The target is the SAM domain of human NAD(+) hydrolase SARM1.

Target sequence (residues cited without a chain label): WKEAEVQTWLQQIGFSKYCESFREQQVDGDLLLRLTEEELQTDLGMKSGITRKRFFRELTELKTF

Starting antibody Fv (VH and VL, each numbered sequentially): VH: QVQLVQSGAEVKKPGASVKVSCKAFGYTFTSHYLHWVRQAPGQGLEWVGWINPKNGETNYAQKFQGRVTMTRDTSISTAYMELSRLRSDDTAVYYCARLDLDGDDETGPDYWGQGTMVTVSS VL: DIQMTQSPSSVSASVGDRVTIACRASQSIYDYFNWYQQRPGKAPQLLIYAASYLQSGVPSRFSGSGSGTDFTLTINSLQPEDFATYYCQQHRYNIVTFGGGTKLEIK

Backbone model:
Amino acid sequence: WKEAEVQTWLQQIGFSKYCESFREQQVDGDLLLRLTEEELQTDLGMKSGITRKRFFRELTELKTF
Amino acid sequence: QVQLVQSGAEVKKPGASVKVSCKAFGYTFTSHYLHWVRQAPGQGLEWVGWINPKNGETNYAQKFQGRVTMTRDTSISTAYMELSRLRSDDTAVYYCARLDLDGDDETGPDYWGQGTMVTVSS
Amino acid sequence: DIQMTQSPSSVSASVGDRVTIACRASQSIYDYFNWYQQRPGKAPQLLIYAASYLQSGVPSRFSGSGSGTDFTLTINSLQPEDFATYYCQQHRYNIVTFGGGTKLEIK
């Protein structure tokens, strides 16, 4: 996936508020699959643990396709 | 202290428009979405839409598409909801609310304005 | 849009009773699901978020469960202050839908 596909996916799962930070960090499909909880919190602005849990759940759904 | 203060009650005739204001205090206005929720007398809650005050992006419930416009003025930390072509079944209390749906604000619960009664009668 | 079907529309119960309120989503919303309490003449207040997490200050007699499409609010040992209207709410995809409400009344 390119950065544009990641942006579209974020919008589809209702995470549009993080699109700017993911764009600034140039998150593509390879980086997306390697993101850690710490990077989501500190680098991508996901301050809530529940939001990070939801993100990884959405990512797991993506991986199973 | 976080506070949302809404404009006063409105009485309108069918076919008119109404514009309700919501002024934010006690936090950075652009840091949170603002939602509009209405409640007709004796009825349940109905979501109208949200606005992102940072960039002006909006999302409206399908029922209100084409009749509602949400705007904001960041210089005075104020959000607005305008509903046009009013009908009697638009009679309701309209709330603005800062809802923490995603849990991103660890220090803040939901905050609701005091509500604005809009009455549409001939 | 996602529809939220809440049942029952009203419940009559006594102090000390256990009450269960159900909510069903028209499609999967995972845990993008909240419960609200509204006392007469007041704005709604968040009770439970992420289906099962109690908001700060909410008594432990409240509990939430479910994920996907079927959700439940349980109130153990009802207190006088719990007689209110309860709304479920979903927010997946940044679209908000409330259920129709359940009025909990003194028997």
């Amino acid at each position: 996936w390119k950065e544009a596909e990641v942006q579209t996916w974020l919008q589809q799962i209702g995470f549009s508020k993080y699109c700017e930070s993911f764009r600034e960090q140039q998150v593509d499909g390879d980086l997306l699959l390697r993101l850690t909880e710490e990077e989501l919190q500190t680098d991508l602005g996901m301050k809530s643990g529940i939001t990070r849990k939801r993100f990884f759940r959405e990512l797991t759904e993506l991986k199973t396709f | 202290q976080v506070q949302l203060v809404q404009s006063g009650a409105e009485v309108k005739k069918p076919g008119a428009s109404v514009k309700v204001s919501c002024k934010a205090f006690g936090y950075t206005f652009t840091s949170h979405y603002l939602h509009w929720v209405r409640q007709a007398p004796g009825q349940g809650l109905e979501w109208v839409g949200w606005i992102n005050p940072k960039n002006g992006e909006t999302n409206y419930a399908q029922k209100f598409q084409g009749r509602v416009t949400m705007t904001r003025d960041t210089s005075i930390s104020t959000a607005y909801m305008e509903l046009s072509r009013l009908r009697s079944d638009d009679t309701a209390v309209y709330y603005c609310a800062r809802l923490d749906l995603d849990g991103d604000d660890e220090t803040g619960p939901d905050y609701w304005g005091q509500g604005t009664m809009v009455t549409v009668s001939s | 849009d996602i529809q939220m079907t809440q049942s029952p529309s009203s419940v009559s119960a006594s102090v000390g009773d256990r009450v269960t309120i159900a909510c069903r989503a028209s499609q999967s919303i995972y845990d993008y699901f909240n419960w609200y309490q509204q006392r007469p003449g007041k704005a709604p207040q968040l009770l439970i978020y992420a289906a099962s997490y109690l908001q700060s200050g909410v008594p432990s007699r409240f509990s939430g469960s479910g994920s996907g499409t079927d959700f439940t609010l349980t109130i153990n040992s009802l207190q006088p202050e719990d007689f209110a209207t309860y709304y479920c709410q979903q927010h997946r995809y940044n679209i908000v839908t409330f259920g129709g409400g359940t009025k909990l009344e003194i028997k």

All structures and binding outcomes here are computed predictions, untested by experiment.

## Variant 1

Is VH Asp102His + VH Gly103Leu a gain-of-affinity change? No, it reduces predicted affinity. Neither this CDR-H3 variant nor the start docks convincingly, so contacts offer no explanation. The start remains the reference, the design to beat.

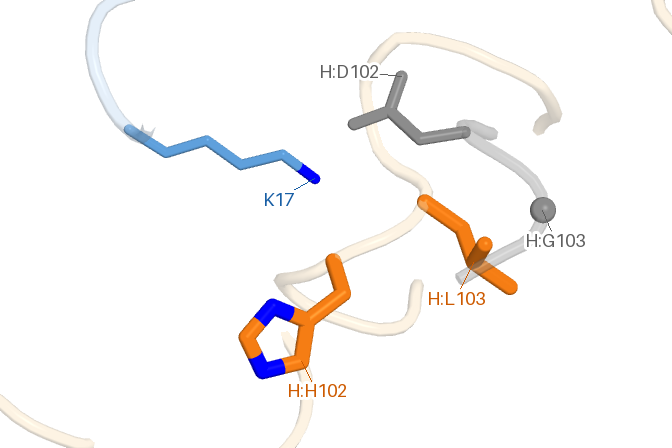
VH Asp102His + VH Gly103Leu near target Lys17, old binder overlaid on the new pose, with old side chains gray, new ones orange and target residues blue. The close-ups each come from a single predicted structure, whose polar contacts are dashed; the text counts only contacts that most of the models share.

## Variant 2

Is VH Tyr33Phe + VL Tyr30Asp + VL Asn94Gly predicted to strengthen or weaken binding? To strengthen it, making this the reference. A credible pose emerges: VH Phe33 rests against target Ser16 and Lys17, VL Asp30 in CDR-L1 pairs with positively charged Arg57, and VL Gly94 grazes Gly14. No single substitution can take the credit.

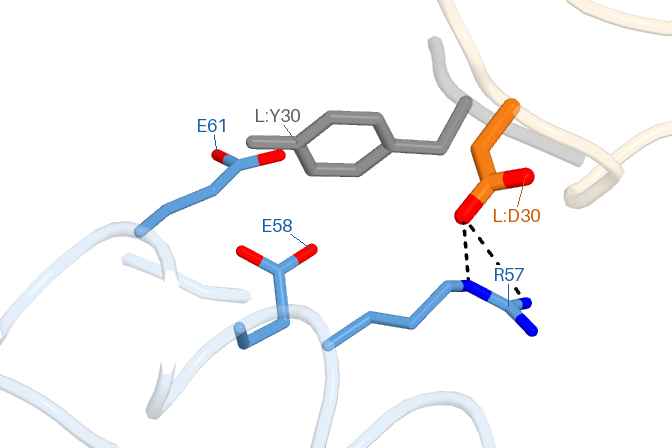
VL Tyr30Asp with target Arg57, Glu58 and Glu61.

## Variant 3

If we make VH Glu57Asn + VH Thr107Asp + VL Ile95Arg, do we lose affinity? No, predicted affinity is kept, and the reference stays. VH Asn57 drops faint contacts with target Gln11 and Ser16, and VL Arg95 makes no lasting contact. A new VH Asp107 salt bridge to Lys17 may offset the one lost between VL Asp30 and Arg57.

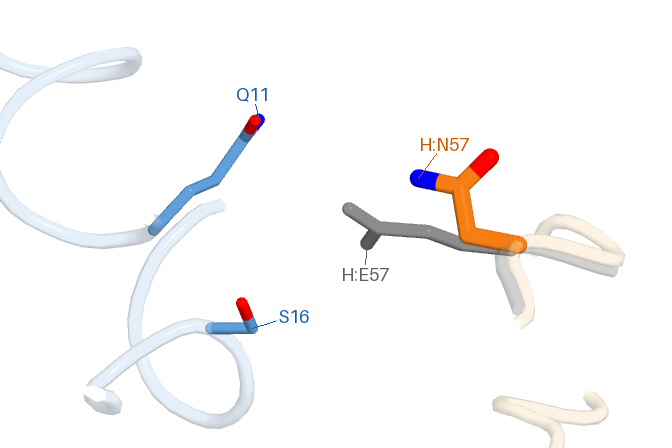
VH Glu57Asn with target Gln11 and Ser16.

## Variant 4

Would adopting VH Pro109Gly + VL Asp30Tyr + VL Gly94Asn improve our hit? No, it is a predicted setback. VL Tyr30 and VL Asn94 add packing and hydrogen bonds, while VH Gly109 stays off the target. Salt bridges to target Arg54, Arg57 and Glu61 give way to others at Lys17, Arg23 and Glu24, apparently a poor exchange.

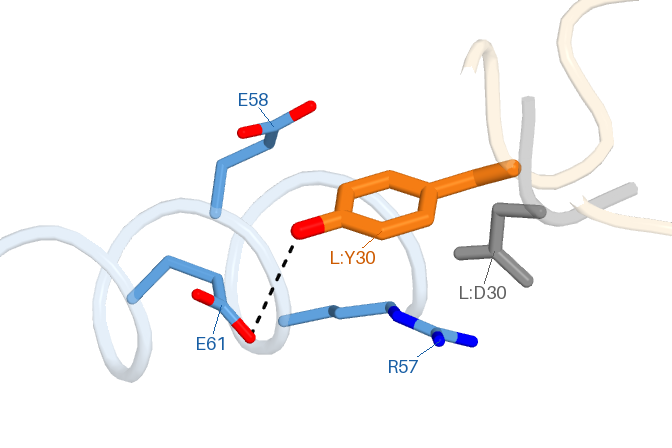
VL Asp30Tyr with target Arg57, Glu58 and Glu61.

## Variant 5

Suppose VH Asp102His + VH Gly103Leu were present now. Would this be a poorer binder? No, it is predicted to be far better and becomes the reference.

VH His102 gives up aspartate's salt bridge to target Arg54, but its ring nestles against Phe15, Lys17, Tyr18 and Thr51. It hydrogen-bonds to the Gly14 backbone and, through its own backbone, to Thr51. VH Leu103 adds hydrophobic contact with Ile50, and VH Asp104 gains contacts with Lys17, Tyr18 and Lys47. The same pair hurt in variant 1, so its benefit seems to depend on variant 2's changes.

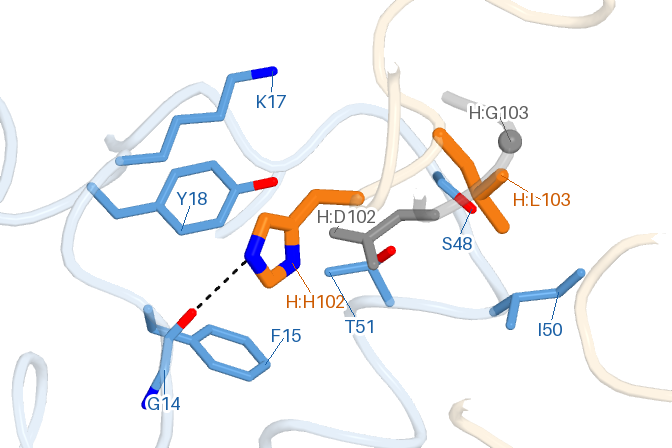
VH Asp102His + VH Gly103Leu with target Phe15, Lys17, Tyr18, Ile50 and Thr51.

## Variant 6

Does VH His102Asp + VL Asp30Tyr + VL Gln55His favour binding or disfavour it? It disfavours predicted binding. VH Asp102 pairs with target Lys17 but loses Gly14 and Phe15, suggesting that charge cannot replace the ring's fit. Salt bridges to Arg57 and Glu61 also disappear, and VL His55 lies outside the interface.

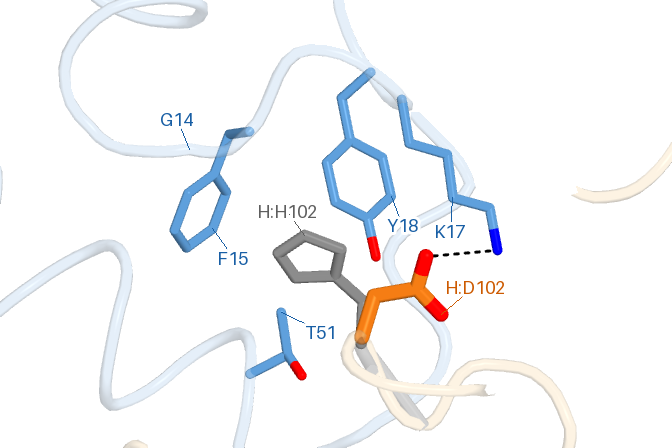
VH His102Asp with target Gly14, Phe15 and Lys17.

## Variant 7

Is VH Leu101Glu + VH Asp104Glu + VL Asp30Trp a gain-of-affinity change? No, predicted affinity is essentially unchanged, and the reference stays. The longer VH Glu104 keeps its packing but loses the salt bridge to target Lys17, while the VH Glu101 backbone bonds to Arg54. VL Trp30 trades a salt bridge for broader packing across Arg57, Glu58 and Glu61. Gains and losses plausibly cancel.

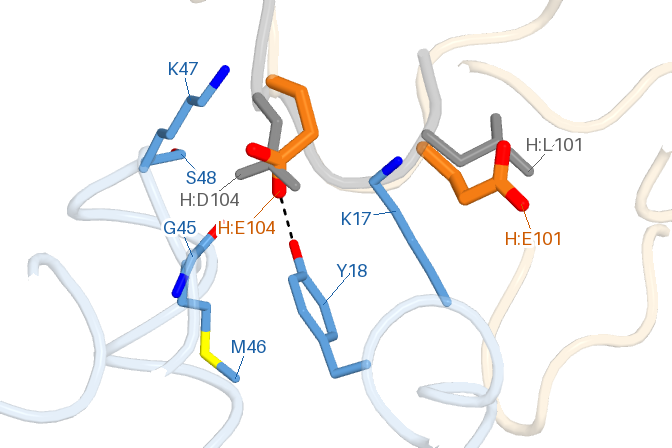
VH Asp104Glu + VH Leu101Glu with target Lys17, Tyr18 and Lys47.

## Variant 8

Is VH Lys54Ala + VL Asp30Ser + VL Arg92Lys predicted to strengthen or weaken binding? To weaken it greatly, leaving no reliable pose. All three replaced residues form salt bridges: VH Lys54 to target Glu20, VL Asp30 to Arg57, and VL Arg92 to Glu58 and Glu61. Lysine keeps arginine's charge but may not span two glutamates.

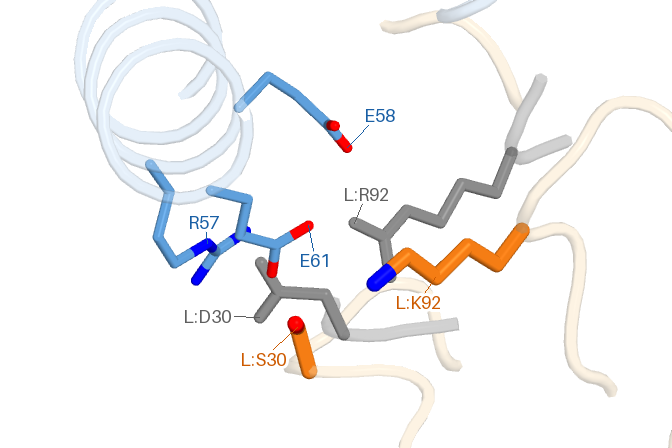
VL Arg92Lys + VL Asp30Ser with target Arg57, Glu58 and Glu61.

## Variant 9

If we make VH Ser31Asp + VH His102Asp + VL Asp30Tyr, do we lose affinity? Yes, predicted affinity falls sharply, and docking becomes uncertain. The histidine ring and the partner for target Arg57 go, as in variant 6. VH Ser31 has no stable contact, leaving the larger drop unexplained.

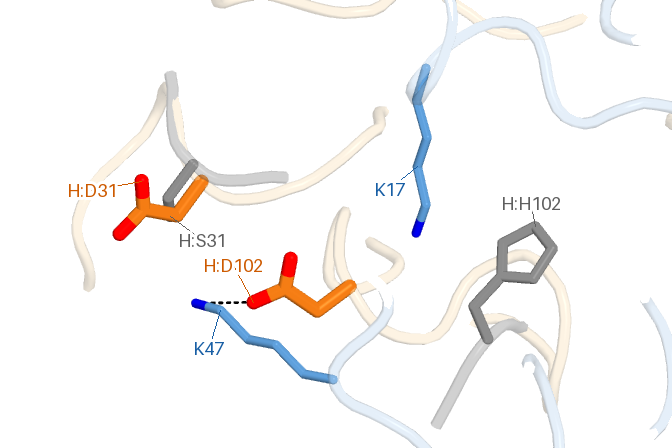
VH His102Asp + VH Ser31Asp near target Lys17 and Lys47, old binder overlaid on the new pose.

## Variant 10

Would adopting VH Glu57Tyr + VL Tyr32Asp + VL Arg92His improve our hit? No, it is a large predicted setback, without a trustworthy pose. In the reference, VH Glu57 hydrogen-bonds to target Gln11, while VL Tyr32 lies against Phe15 and Arg54 and bonds to Glu58. Adding an acid near Glu58 while removing VL Arg92 plausibly causes repulsion.

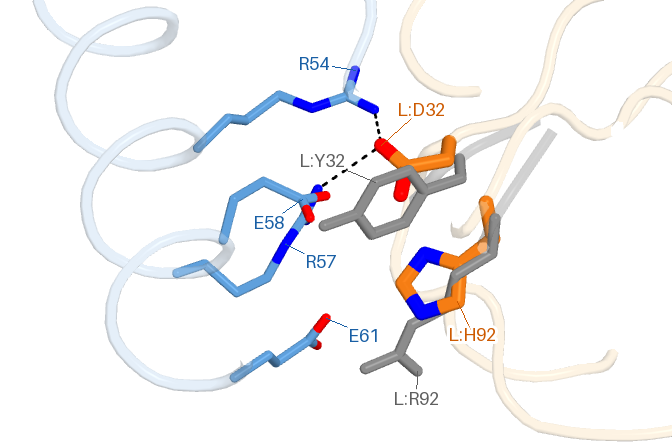
VL Tyr32Asp + VL Arg92His near target Arg54, Glu58 and Glu61, old binder overlaid on the new pose.

## Variant 11

Suppose VH His32Tyr + VH His102Asp + VL Asp30Leu were present. Would this be a poorer binder? Yes, a far poorer one in the model. The pose shifts, VH Asp102 pairs with target Lys47, and VH Phe33 leaves Ser16 and Lys17. Uncharged VL Leu30 only brushes the Arg57 patch, and VH Tyr32 makes no lasting contact.

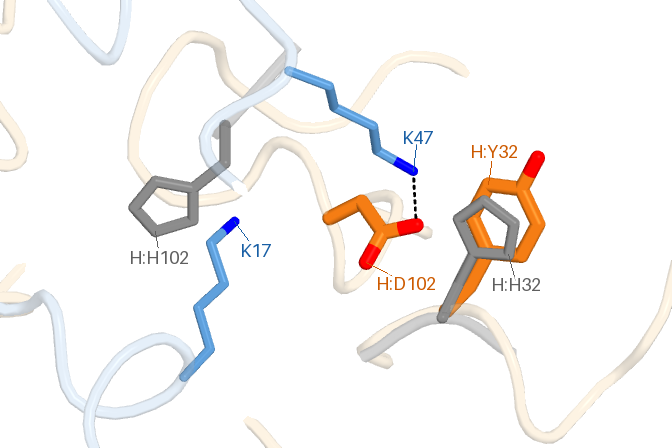
VH His102Asp + VH His32Tyr near target Lys17 and Lys47, old binder overlaid on the new pose.

## Variant 12

Does VH Pro109Gly + VL Ala51Thr + VL Tyr93Phe favour binding or disfavour it? It favours predicted binding and becomes the reference. The first two positions stay off the target, and VL Phe93 only skims the area around Ile13, where tyrosine packed. The benefit may be indirect, since VH Leu101 gains a backbone hydrogen bond to target Arg54 and VL Asp31 now presses against that arginine.

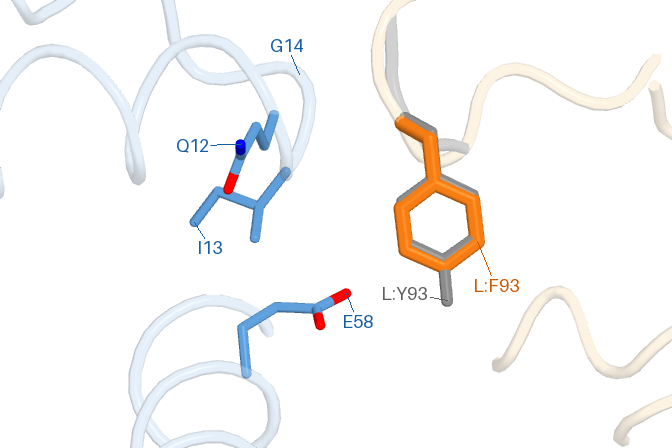
VL Tyr93Phe with target Gln12, Ile13, Gly14 and Glu58.

## Variant 13

Is VH Thr28Ser + VH His102Asp + VL Asp30Ser a gain-of-affinity change? No, it reduces predicted affinity. VH Asp102 loses target Gly14 and Phe15, and VL Ser30 offers Arg57 a hydrogen bond in place of a salt bridge. Either could matter, whereas VH Ser28 lies outside the interface.

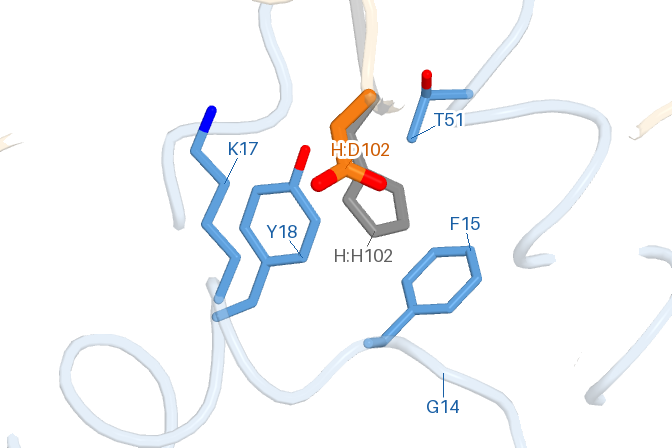
VH His102Asp with target Gly14, Phe15 and Tyr18.

## Variant 14

Is VH Leu103Met + VL Tyr32Asp predicted to strengthen or weaken binding? To weaken it severely, with no dependable pose. Methionine is still a hydrophobic partner for target Ile50, so the likelier cause is losing the VL Tyr32 ring against Phe15 and Arg54.

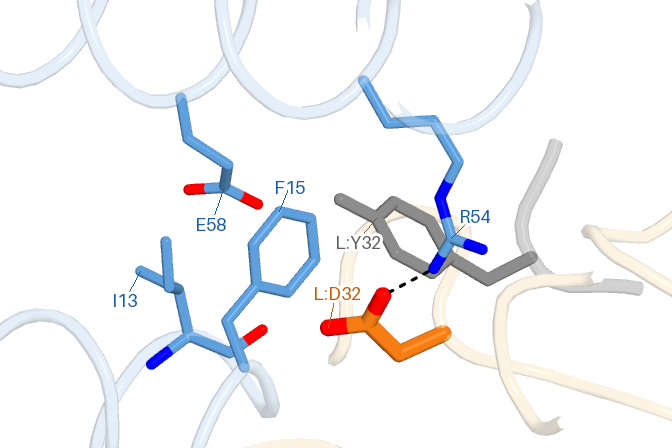
VL Tyr32Asp with target Phe15, Arg54 and Glu58.

## Variant 15

If we make VH Lys54Phe + VL Tyr32His + VL Arg92Phe, do we lose affinity? Yes, predicted affinity falls steeply, and the binder cannot be placed reliably. Phenylalanines cannot replace the salt bridges to target Glu20, Glu58 and Glu61, and histidine may be too short to reproduce tyrosine's contacts.

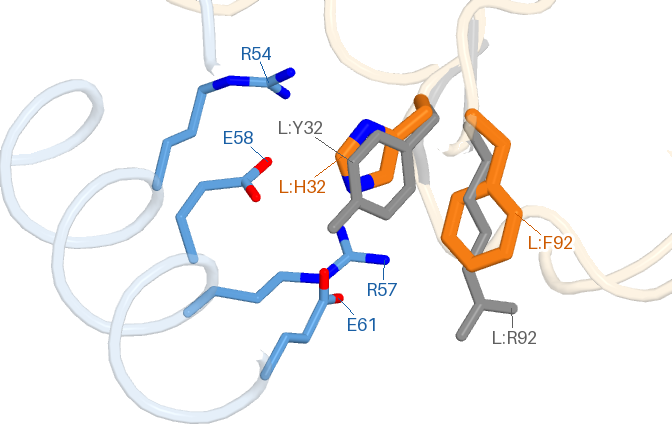
VL Tyr32His + VL Arg92Phe near target Arg54, Glu58 and Glu61, old binder overlaid on the new pose.

## Variant 16

Would adopting VH His102Asp + VL Asp30Tyr + VL Phe93Tyr improve our hit? No, it is a predicted setback. Target Phe15 loses packing from both VH position 102 and VL Tyr32, a plausible cause. VL Tyr30 exchanges the Arg57 salt bridge for a hydrogen bond to Glu61, and VL Tyr93 makes only glancing contacts.

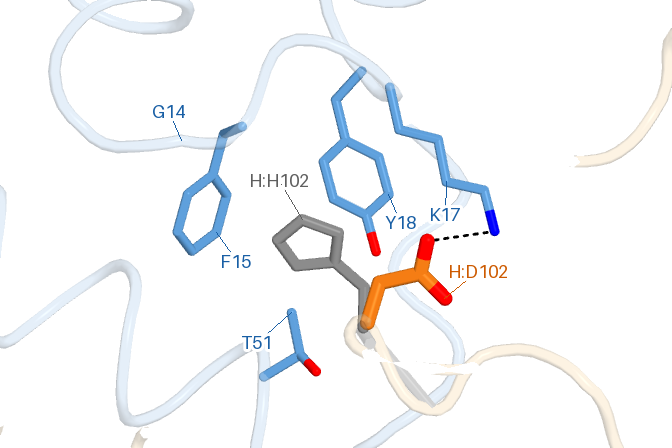
VH His102Asp with target Phe15, Lys17 and Tyr18.

## Variant 17

Suppose VH His102Asp + VL Phe93Tyr were present. Would this be a poorer binder? Yes, it is predicted to be poorer, even with VL Asp30 retained. VL Tyr93 settles against target Ile13 and VH Asp102 pairs with Lys17, but these apparently cannot repay the lost Gly14, Phe15 and Tyr18 contacts.

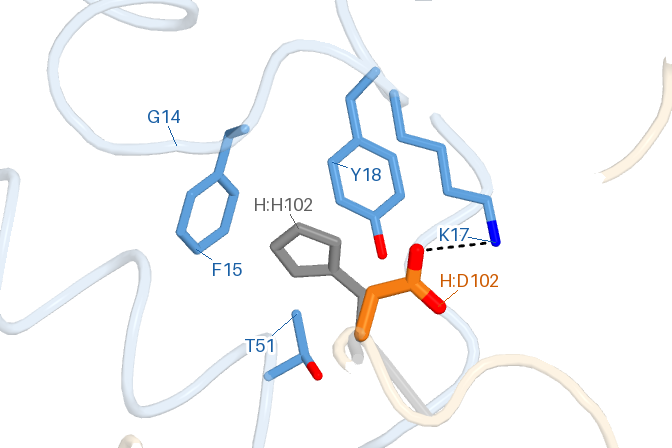
VH His102Asp with target Gly14, Phe15, Lys17 and Tyr18.

## Variant 18

Does VH His102Asp + VH Leu103Gly + VL Asp30Tyr favour binding or disfavour it? It strongly disfavours predicted binding. Histidine's packing and the VL Asp30 salt bridge go, and glycine has no side chain for target Ile50. VH Leu101 and VH Asp104 also lose hydrogen bonds to Arg54 and Tyr18, respectively, suggesting wider disruption of CDR-H3.

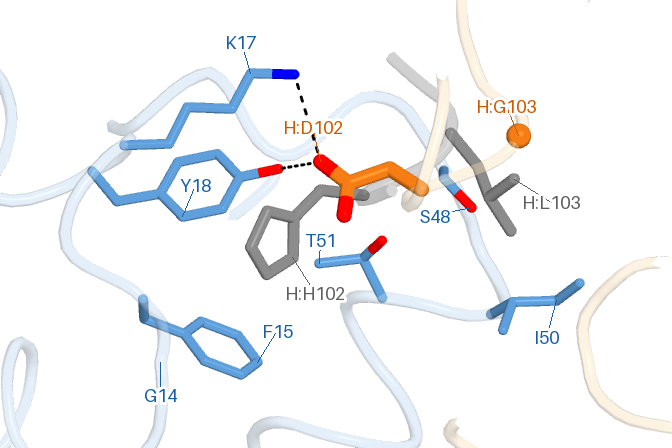
VH His102Asp + VH Leu103Gly with target Lys17, Tyr18, Ser48 and Ile50.

## Variant 19

Is VH Ser31Asp + VL Asp30Tyr + VL Phe93Tyr a gain-of-affinity change? No, predicted affinity is about the same, and the reference stays. VL Tyr30 again trades the target Arg57 salt bridge for Glu61 contacts, VL Tyr93 touches lightly, and VH Asp31 stays clear. VH Glu106 gains a salt bridge to Lys47. Variant 16 shares both VL substitutions, which points to VH His102Asp as the cause of its loss.

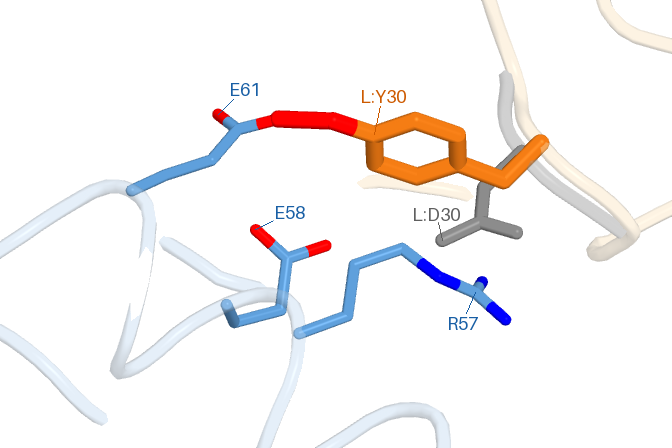
VL Asp30Tyr with target Arg57, Glu58 and Glu61.

## What the target wants

The best design overall is variant 12, which also carries the substitutions of variants 2 and 5. It has a confident modelled interface and far better predicted binding than the start.

Final sequence: VH: QVQLVQSGAEVKKPGASVKVSCKAFGYTFTSHFLHWVRQAPGQGLEWVGWINPKNGETNYAQKFQGRVTMTRDTSISTAYMELSRLRSDDTAVYYCARLDLHLDDETGGDYWGQGTMVTVSS VL: DIQMTQSPSSVSASVGDRVTIACRASQSIDDYFNWYQQRPGKAPQLLIYATSYLQSGVPSRFSGSGSGTDFTLTINSLQPEDFATYYCQQHRFGIVTFGGGTKLEIK

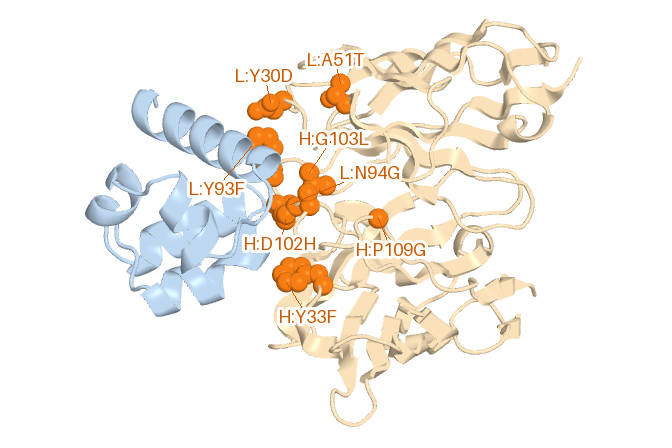
The final complex, with the target pale blue, the binder pale orange and side chains that differ from the start as orange spheres.

In CDR-H3, the predictions favour a hydrogen-bonding ring, VH His102, against target Gly14, Phe15 and Tyr18. Beside it they favour hydrophobic VH Leu103 on Ile50 and acidic VH Asp104 by Lys17. Aromatic residues extend the interface: VH Phe33 and VH Trp50 at Ser16, VL Tyr53 at Ile50, and VL Tyr32 at Phe15 and Arg54.

Matching charges complete it, with VH Lys54 facing target Glu20, VL Arg92 facing Glu58 and Glu61, and VL Asp31 facing Arg54 and Arg57. VL Asp30 also pairs with Arg57, although tyrosine or tryptophan is tolerated there in some combinations.

The predictions argue against returning VH His102 to aspartate, shrinking VL Tyr32, or replacing VH Lys54 and VL Arg92. Each warning is an inference from substitutions made in combination.